The target was a DUF4919 domain-containing protein from Elizabethkingia.

Target sequence: MKYKSYYLMLLGLLLPLAFSGQQKDLTKAPFECDLLKAYAEPIKGLKFERCEEPKELSQLMTTAYYSVSGKDHARIEKLLREKYKMPKLVPFMGYYETEHGGSGVIRKQEGENGSLYELDVKMSGKMKSGTDPKTGNYTVDSNSDLAEYTVAVSIWEL

Starting minibinder sequence: MSERDRRRLQFEIKRKLSDIERKTRIVAGGIGVVKENVDSRPDFALGKLQEIAAPIDVISAEAENVVEEVKQL

A model of the two together, with the target as the first chain:
């Protein structure tokens, strides 16, 4: 059995350590802004927009916001639900939101002090709205393809 | 209950309370819209007000779930 003489085995060892293939320590500040890229893996159809550190929530370390490309919302919701157990999206006052404000869990890591760090994911959509010209009534368009979707990824200290 | 299970439950309670707080602000904003329009556009204000009733029930149901979770601590 001489397949070991084939140099393709060495190609797997020579692949560069791509930065996206290594996950950073979830327990150590300061945190990178693009949380999926640094601490998990990118998701096709998500575009990184920004991050923020909340001023009033001591357990919430950082949130990264991603826009959903075009017609990808159904595929991305299904991915997050199946892979990370994110609750389904339900309508609420002109928005689609995760049921009961729940999140999917991408990753957990225990810190040296016994604290648990968690990388969570939520999805939301803002429904298209308007005014009915006949009645003057406020309207929302329930066509889910017309909504604008966002994915939020957060680091929590539990 | 283990200490890890207890900390997880406490985290979930805090997360749901934050969600209730956010939803309550959204409903309050909707009430503000009703107040701004009731004089000049009463049919629009009525439509907006009718949309608020079901969201209030959603908030109340979520709060009841949190009550039951706190009782488990």
């Amino acid at each position: 059995m001489k397949y070991k003489s084939y140099y393709l085995m060495l190609l797997g060892l020579l692949l560069p350590l791509a930065f996206s293939g290594q996950q950073k320590d979830l327990t150590k500040a300061p945190f990178e802004c693009d949380l999926l890229k640094a601490y998990a893996e990118p998701i096709k159809g998500l575009k990184f927009e920004r991050c923020e550190e909340p001023k009033e929530l001591s357990q919430l370390m950082t949130t990264a916001y991603y826009s959903v490309s075009g017609k990808d919302h159904a595929r991305i919701e299904k991915l997050l639900r199946e892979k990370y157990k994110m609750p389904k999206l339900v309508p609420f006052m002109g928005y689609y939101e995760t049921e009961h404000g729940g999140s999917g869990v991408i990753r957990k890591q225990e810190g040296e002090n016994g604290s648990l760090y968690e990388l969570d994911v939520k999805m939301s959509g803002k429904m298209k709205s308007g005014t009915d010209p006949k009645t003057g009534n406020y309207t929302v368009d329930s066509n889910s393809d017309l909504a604008e979707y966002t994915v939020a990824v957060s680091i929590w200290e539990l | 209950m283990s200490e890890r299970d207890r900390r997880r439950l406490q985290f979930e309670i805090k997360r749901k309370l934050s969600d209730i707080e956010r939803k309550t602000r959204i409903v309050a904003g909707g009430i503000g819209v009703v107040k701004e329009n009731v004089d000049s556009r009463p049919d629009f204000a009525l439509g907006k007000l009718q949309e608020i009733a079901a969201p209030i029930d959603v908030i109340s149901a979520e709060a009841e779930n949190v009550v039951e979770e706190v009782k488990q601590l």

Every structure and every change in binding described here was computed, not measured.

The first mutant combined D19I and R22H on the binder's first helix. Asp19 sat near the like charge of the target's Glu97, while Arg22 formed a salt bridge with it. The prediction for the pair: a worse binder. No reliable bound structure emerged. Losing the salt bridge may have outweighed any relief from repulsion.

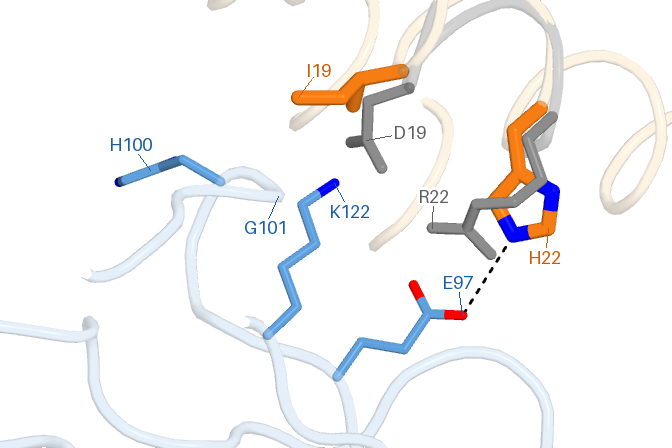
D19I and R22H near target Glu97, with old side chains in gray, new ones in orange and target residues in blue. Throughout, dashed lines are the polar contacts of just the one model drawn; the text goes by what most predictions agree on, which may be fewer bonds.

Consider K16R with P55V. Lys16 grazed the target's His100, and Pro55, on the second helix, rested against target Phe92 and Met93. Together the replacements worsened predicted binding and left the binder's placement uncertain. Branched valine may have fitted that hydrophobic patch less neatly than proline's compact ring, though either change could have been responsible.

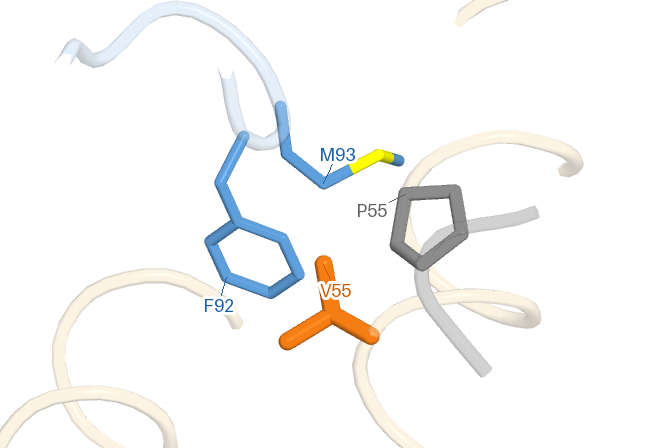
P55V beside target Phe92 and Met93.

K23Q replaced a first-helix lysine that lay against the target's Phe92 and paired with its Glu97. The predicted change in binding was a decrease, with no dependable complex to inspect. Glutamine is fairly long but neutral, so the missing positive charge was a likely cause.

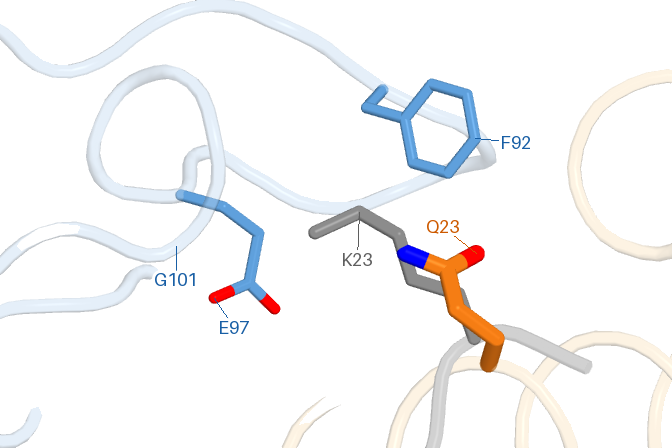
K23Q near target Phe92 and Glu97.

K23D put an acid in place of that same lysine, beside target Phe92 and Glu97. Carrying it, the binder was expected to bind worse than the parent sequence, which was still the starting design. Its contacts were unresolved, but a short, negative side chain would probably cover less of the ring and repel the glutamate.

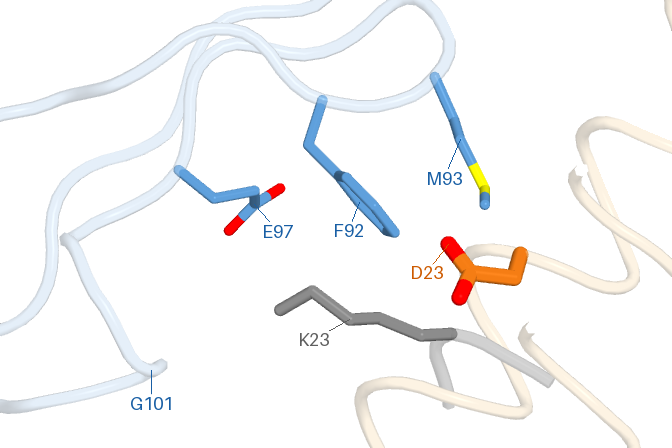
K23D near target Phe92, Met93 and Glu97.

D43N and I59F both fell on the second helix, where Asp43 brushed target Thr135 and Ile59 leaned on target Phe92. The computed result: a weaker binder. It had no well-defined position on the target. Phenylalanine might have crowded Phe92, although its effect could not be separated from that of D43N.

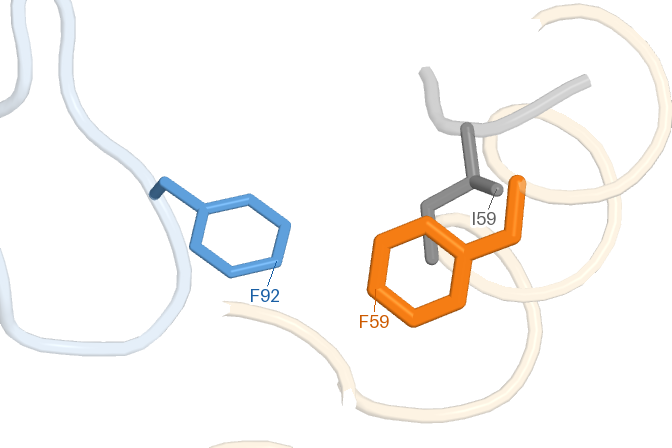
I59F next to target Phe92.

Next, take R8F with E51M. Arg8, on the first helix, bridged to the target's Glu118 and touched its Leu158, but lay close to its positively charged Lys108. Glu51, on the second, rested on target Tyr138. The pair greatly improved predicted binding, and this mutant became the parent sequence.

Phe8 nestled among target Lys108, Leu116 and Leu158, while Met51 stayed on Tyr138. Elsewhere, binder Arg7 reached target Leu116, binder Phe44 made a backbone hydrogen bond to target Asn137, and binder Asn65 met target His100. Binder Arg4 lost its salt bridge to target Glu110. Trading charged side chains for nonpolar ones probably suited these greasy surfaces, though this mutant alone could not divide the credit.

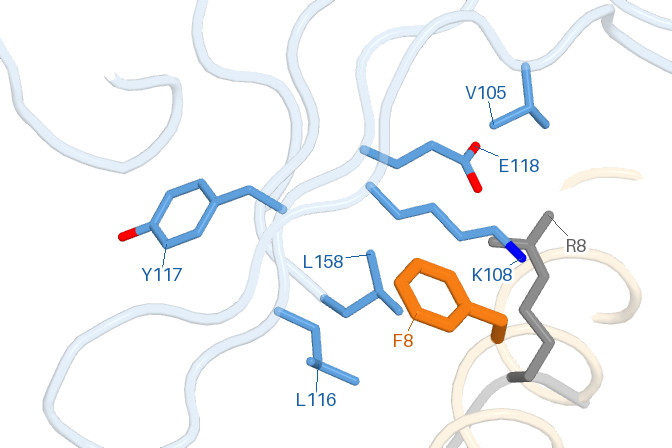
R8F among target Lys108, Leu116, Glu118 and Leu158.

F8W enlarged the ring lying against target Lys108, Leu116 and Leu158. The predicted change in binding was essentially none, so Phe8 stayed. Tryptophan kept those neighbors and also touched target Glu118, while binder Arg4 regained its bridge to target Glu110. The site appeared to accept either aromatic ring.

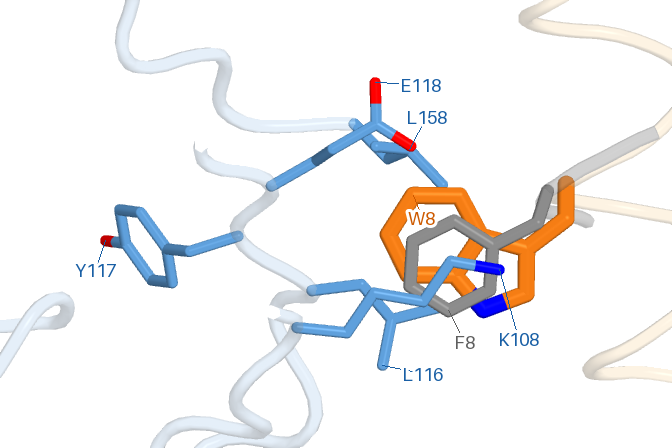
F8W among target Lys108, Leu116, Glu118 and Leu158.

F8R swapped the phenylalanine on that patch back to arginine, leaving Met51 in place. With this reversal, the binder was modelled to bind far worse than the parent sequence. Arg8 recovered its bridge to target Glu118 but again faced target Lys108, and binder positions 4, 7 and 8 all lost touch with target Leu116. This pointed to Phe8 as a major source of the earlier gain, its packing apparently worth more than the salt bridge.

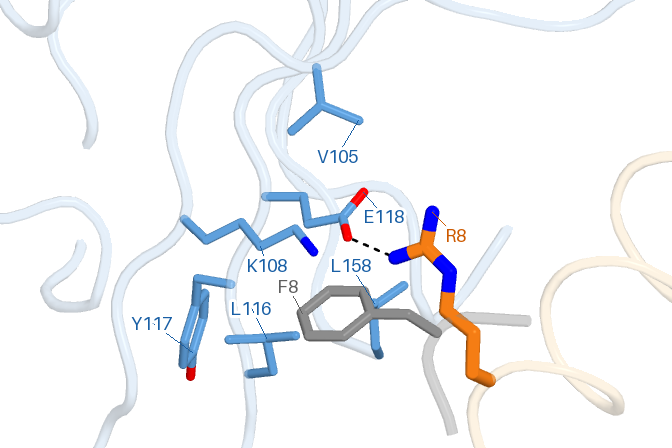
F8R near target Lys108, Leu116 and Glu118.

F8K and E62H changed both the ring on the target's leucines and a second-helix glutamate resting on target His100. The prediction: a much worse binder. No trustworthy complex was found. Lysine plausibly shared arginine's difficulty beside target Lys108, and His62 may have added to the loss.

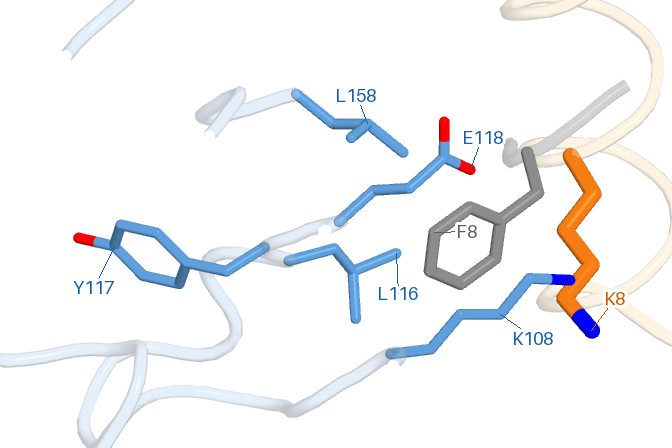
F8K overlaid on the parent sequence's pose, near target Lys108, Leu116 and Leu158.

Consider E62D, which shortened that glutamate on target His100 by one carbon. It improved predicted binding and was carried forward in the parent sequence. Asp62 still lay against the histidine and now also formed a hydrogen bond with it. The charge was unchanged, so the benefit probably came from a better-positioned carboxylate.

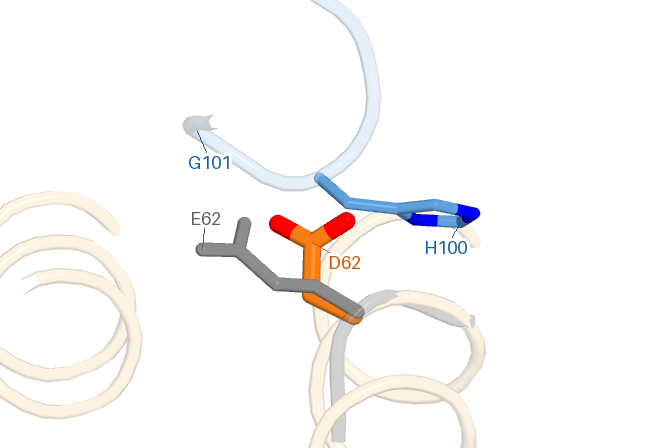
E62D beside target His100 and Gly101.

F8M and R22K replaced the ring against target Lys108, Leu116 and Leu158 and the arginine paired with target Glu97. The computed change in binding was a large decrease, and the binding geometry was unclear. Both replacements kept the general chemistry, but methionine lacks a flat face and lysine offers fewer hydrogen bonds than arginine. Either difference might have mattered.

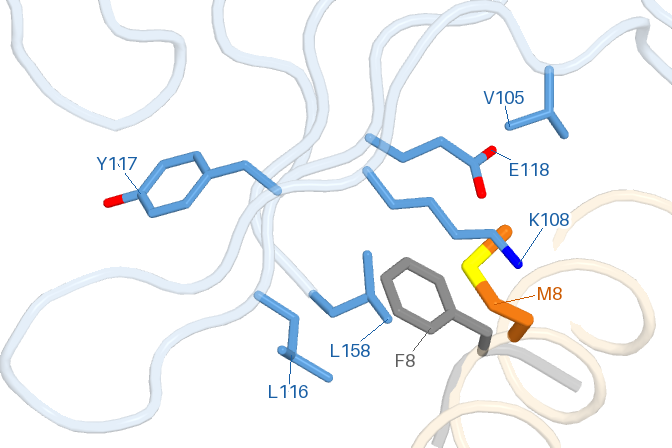
F8M overlaid on the parent sequence's pose, near target Lys108, Leu116 and Leu158.

R7Y came with K16H. Arg7 donated a hydrogen bond to the backbone of target Gly114 and touched target Leu116, while Lys16 now lay against target His100. Carrying both replacements, the binder was predicted to bind far worse than the parent sequence. It could not be placed with confidence. Rigid rings perhaps could not reproduce the reach of these long, flexible, positive side chains.

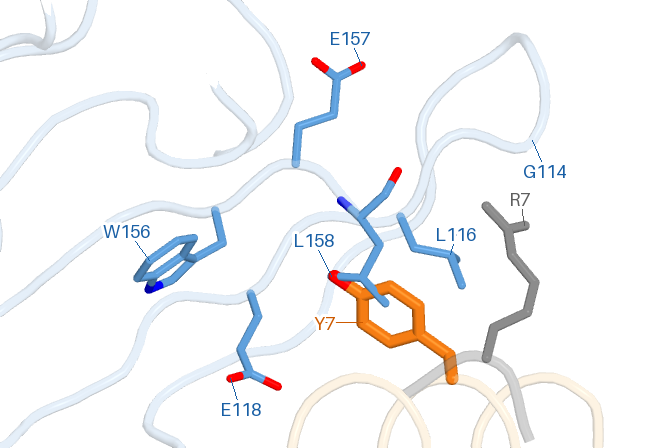
R7Y overlaid on the parent sequence's pose, near target Gly114 and Leu116.

K23Q returned alongside A61W, altering the lysine on target Phe92 and Glu97 and a second-helix alanine that just skimmed target His100. The modelled outcome: a far weaker binder. No convincing arrangement emerged. K23Q had already been unfavorable alone, so any further cost from bulky tryptophan remained uncertain.

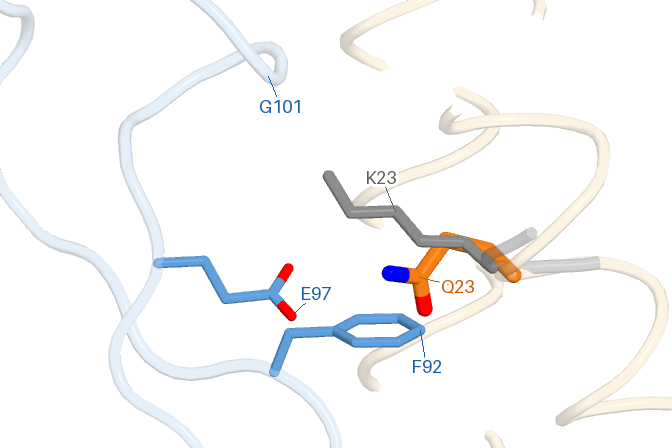
K23Q overlaid on the parent sequence's pose, near target Phe92 and Glu97.

Now take R4I with D39Y, at opposite ends of the first helix. Arg4 touched target Leu116, and Asp39 had no consistent partner on the target. The pair left predicted binding about the same and was not kept. Ile4 still met Leu116 and Tyr39 found no lasting contact, suggesting that neither original charge was essential.

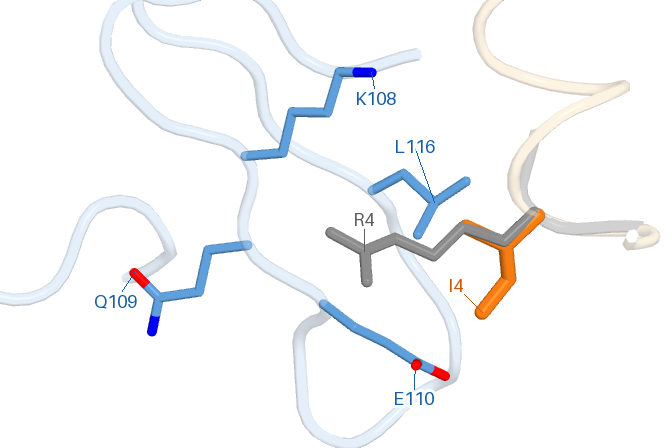
R4I near target Glu110 and Leu116.

F8L was combined with R15K. Phe8 covered the target's leucine patch. Arg15, further along the first helix, bridged to target Glu118 and Asp120, hydrogen-bonded to target Ser103 and lay on target Trp156, with the target's positive Lys122 nearby. The predicted effect on binding was a decrease.

Leu8 no longer reached target Leu116, and Lys15 kept the salt bridges and Trp156 but lost Ser103. Binder Lys14 gained a hydrogen bond to target Gln59, while binder Lys16 left target His100. The smaller side chains seemed to fill their sites less completely, though neither was tested alone.

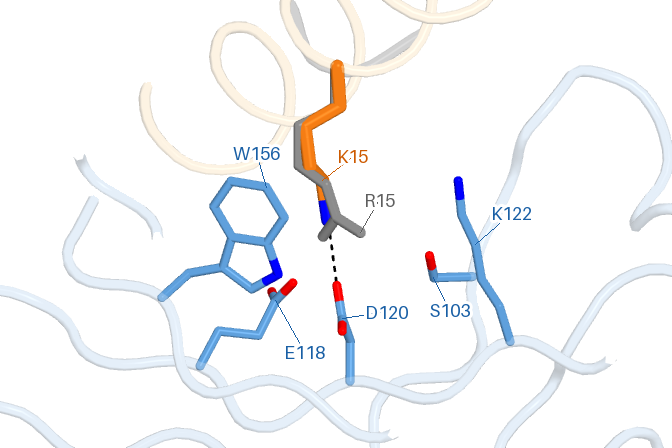
R15K among target Ser103, Glu118, Asp120 and Trp156.

F8E put an acid where the ring had met target Lys108, Leu116 and Leu158. With it, the binder was expected to bind worse than the parent sequence. Glu8 formed a salt bridge with Lys108 and kept Leu158, but missed Leu116. The complementary charge may explain why the loss was milder than with arginine, yet it apparently could not substitute for aromatic packing.

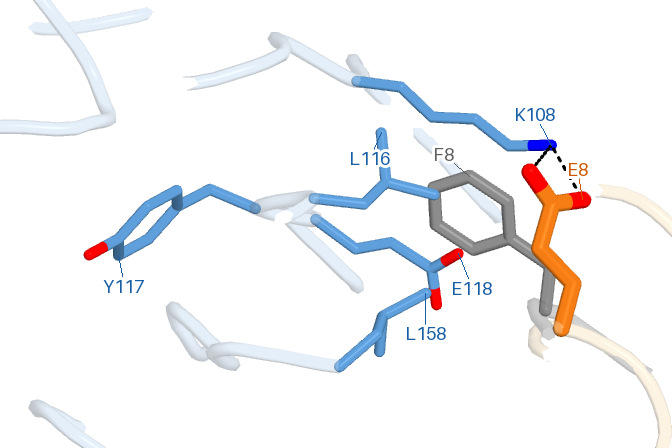
F8E near target Lys108, Leu116 and Leu158.

K16V and D62E altered residues that met target His100 from both helices, Lys16 by packing and Asp62 by a hydrogen bond as well. The prediction for this mutant: a much poorer binder. Its interface could not be resolved. Undoing E62D probably explained part of the drop, and its size suggested that shortening Lys16 also hurt.

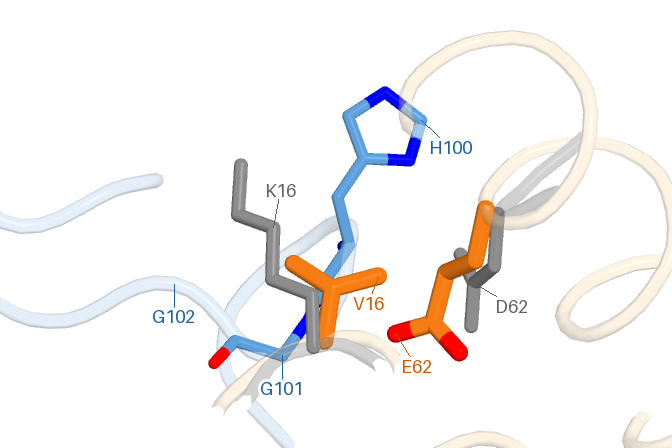
K16V and D62E overlaid on the parent sequence's pose, around target His100.

Consider R15E, which reversed the charge of the arginine paired with target Glu118 and Asp120. It sharply worsened predicted binding. Glu15 still touched target Trp156, but it lost the salt bridges and the hydrogen bond to target Ser103, and sat near Asp120's like charge. Binder Lys16 also slipped off target His100. This acidic site evidently favored a positive partner.

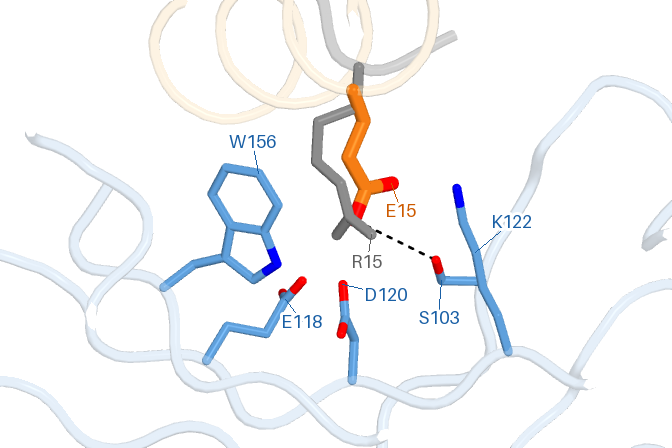
R15E among target Ser103, Glu118, Asp120 and Trp156.

R4I and G47K replaced the arginine on target Leu116 and a second-helix glycine at the fringe of target Asn137. The computed change in binding was negligible, and the parent sequence stood. Ile4 retained Leu116, while Lys47 only brushed target Tyr138 and Thr139, probably too lightly to matter.

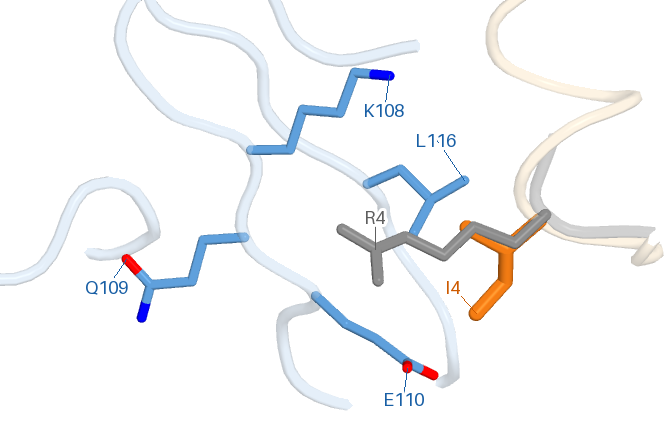
R4I beside target Lys108, Glu110 and Leu116.

The best design overall carried R8F, E51M and E62D, and was predicted to bind far better than the starting design, with a confidently modelled interface.

Final sequence: MSERDRRFLQFEIKRKLSDIERKTRIVAGGIGVVKENVDSRPDFALGKLQMIAAPIDVISADAENVVEEVKQL

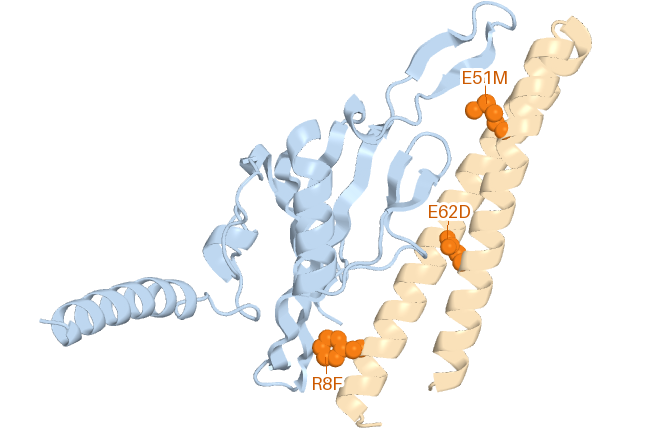
The final complex, with the target in pale blue, the binder in pale orange and side chains that differ from the start as orange spheres.

Against this target, the predictions favored an aromatic side chain at binder position 8, either phenylalanine or tryptophan, spanning target Lys108, Leu116 and Leu158. They also favored arginine at 15 facing target Glu118 and Asp120, lysine at 23 between target Phe92 and Glu97, and aspartate over glutamate at 62 beside target His100. Binder Arg7, Lys16, Arg22 and Pro55 looked worth keeping, although that evidence came only from paired replacements.

The modelled interface also drew on nonpolar packing, with binder Phe11 on target Trp156 and Leu158, binder Ile26 and Val58 around target Phe92, and binder Phe44 and Met51 along target Gly136 to Tyr138. Binder positions 4, 39 and 47 tolerated the replacements tried. The predictions argued most clearly against a charge at position 8, especially a positive one, an acid at 15, and giving up the positive charge at 23.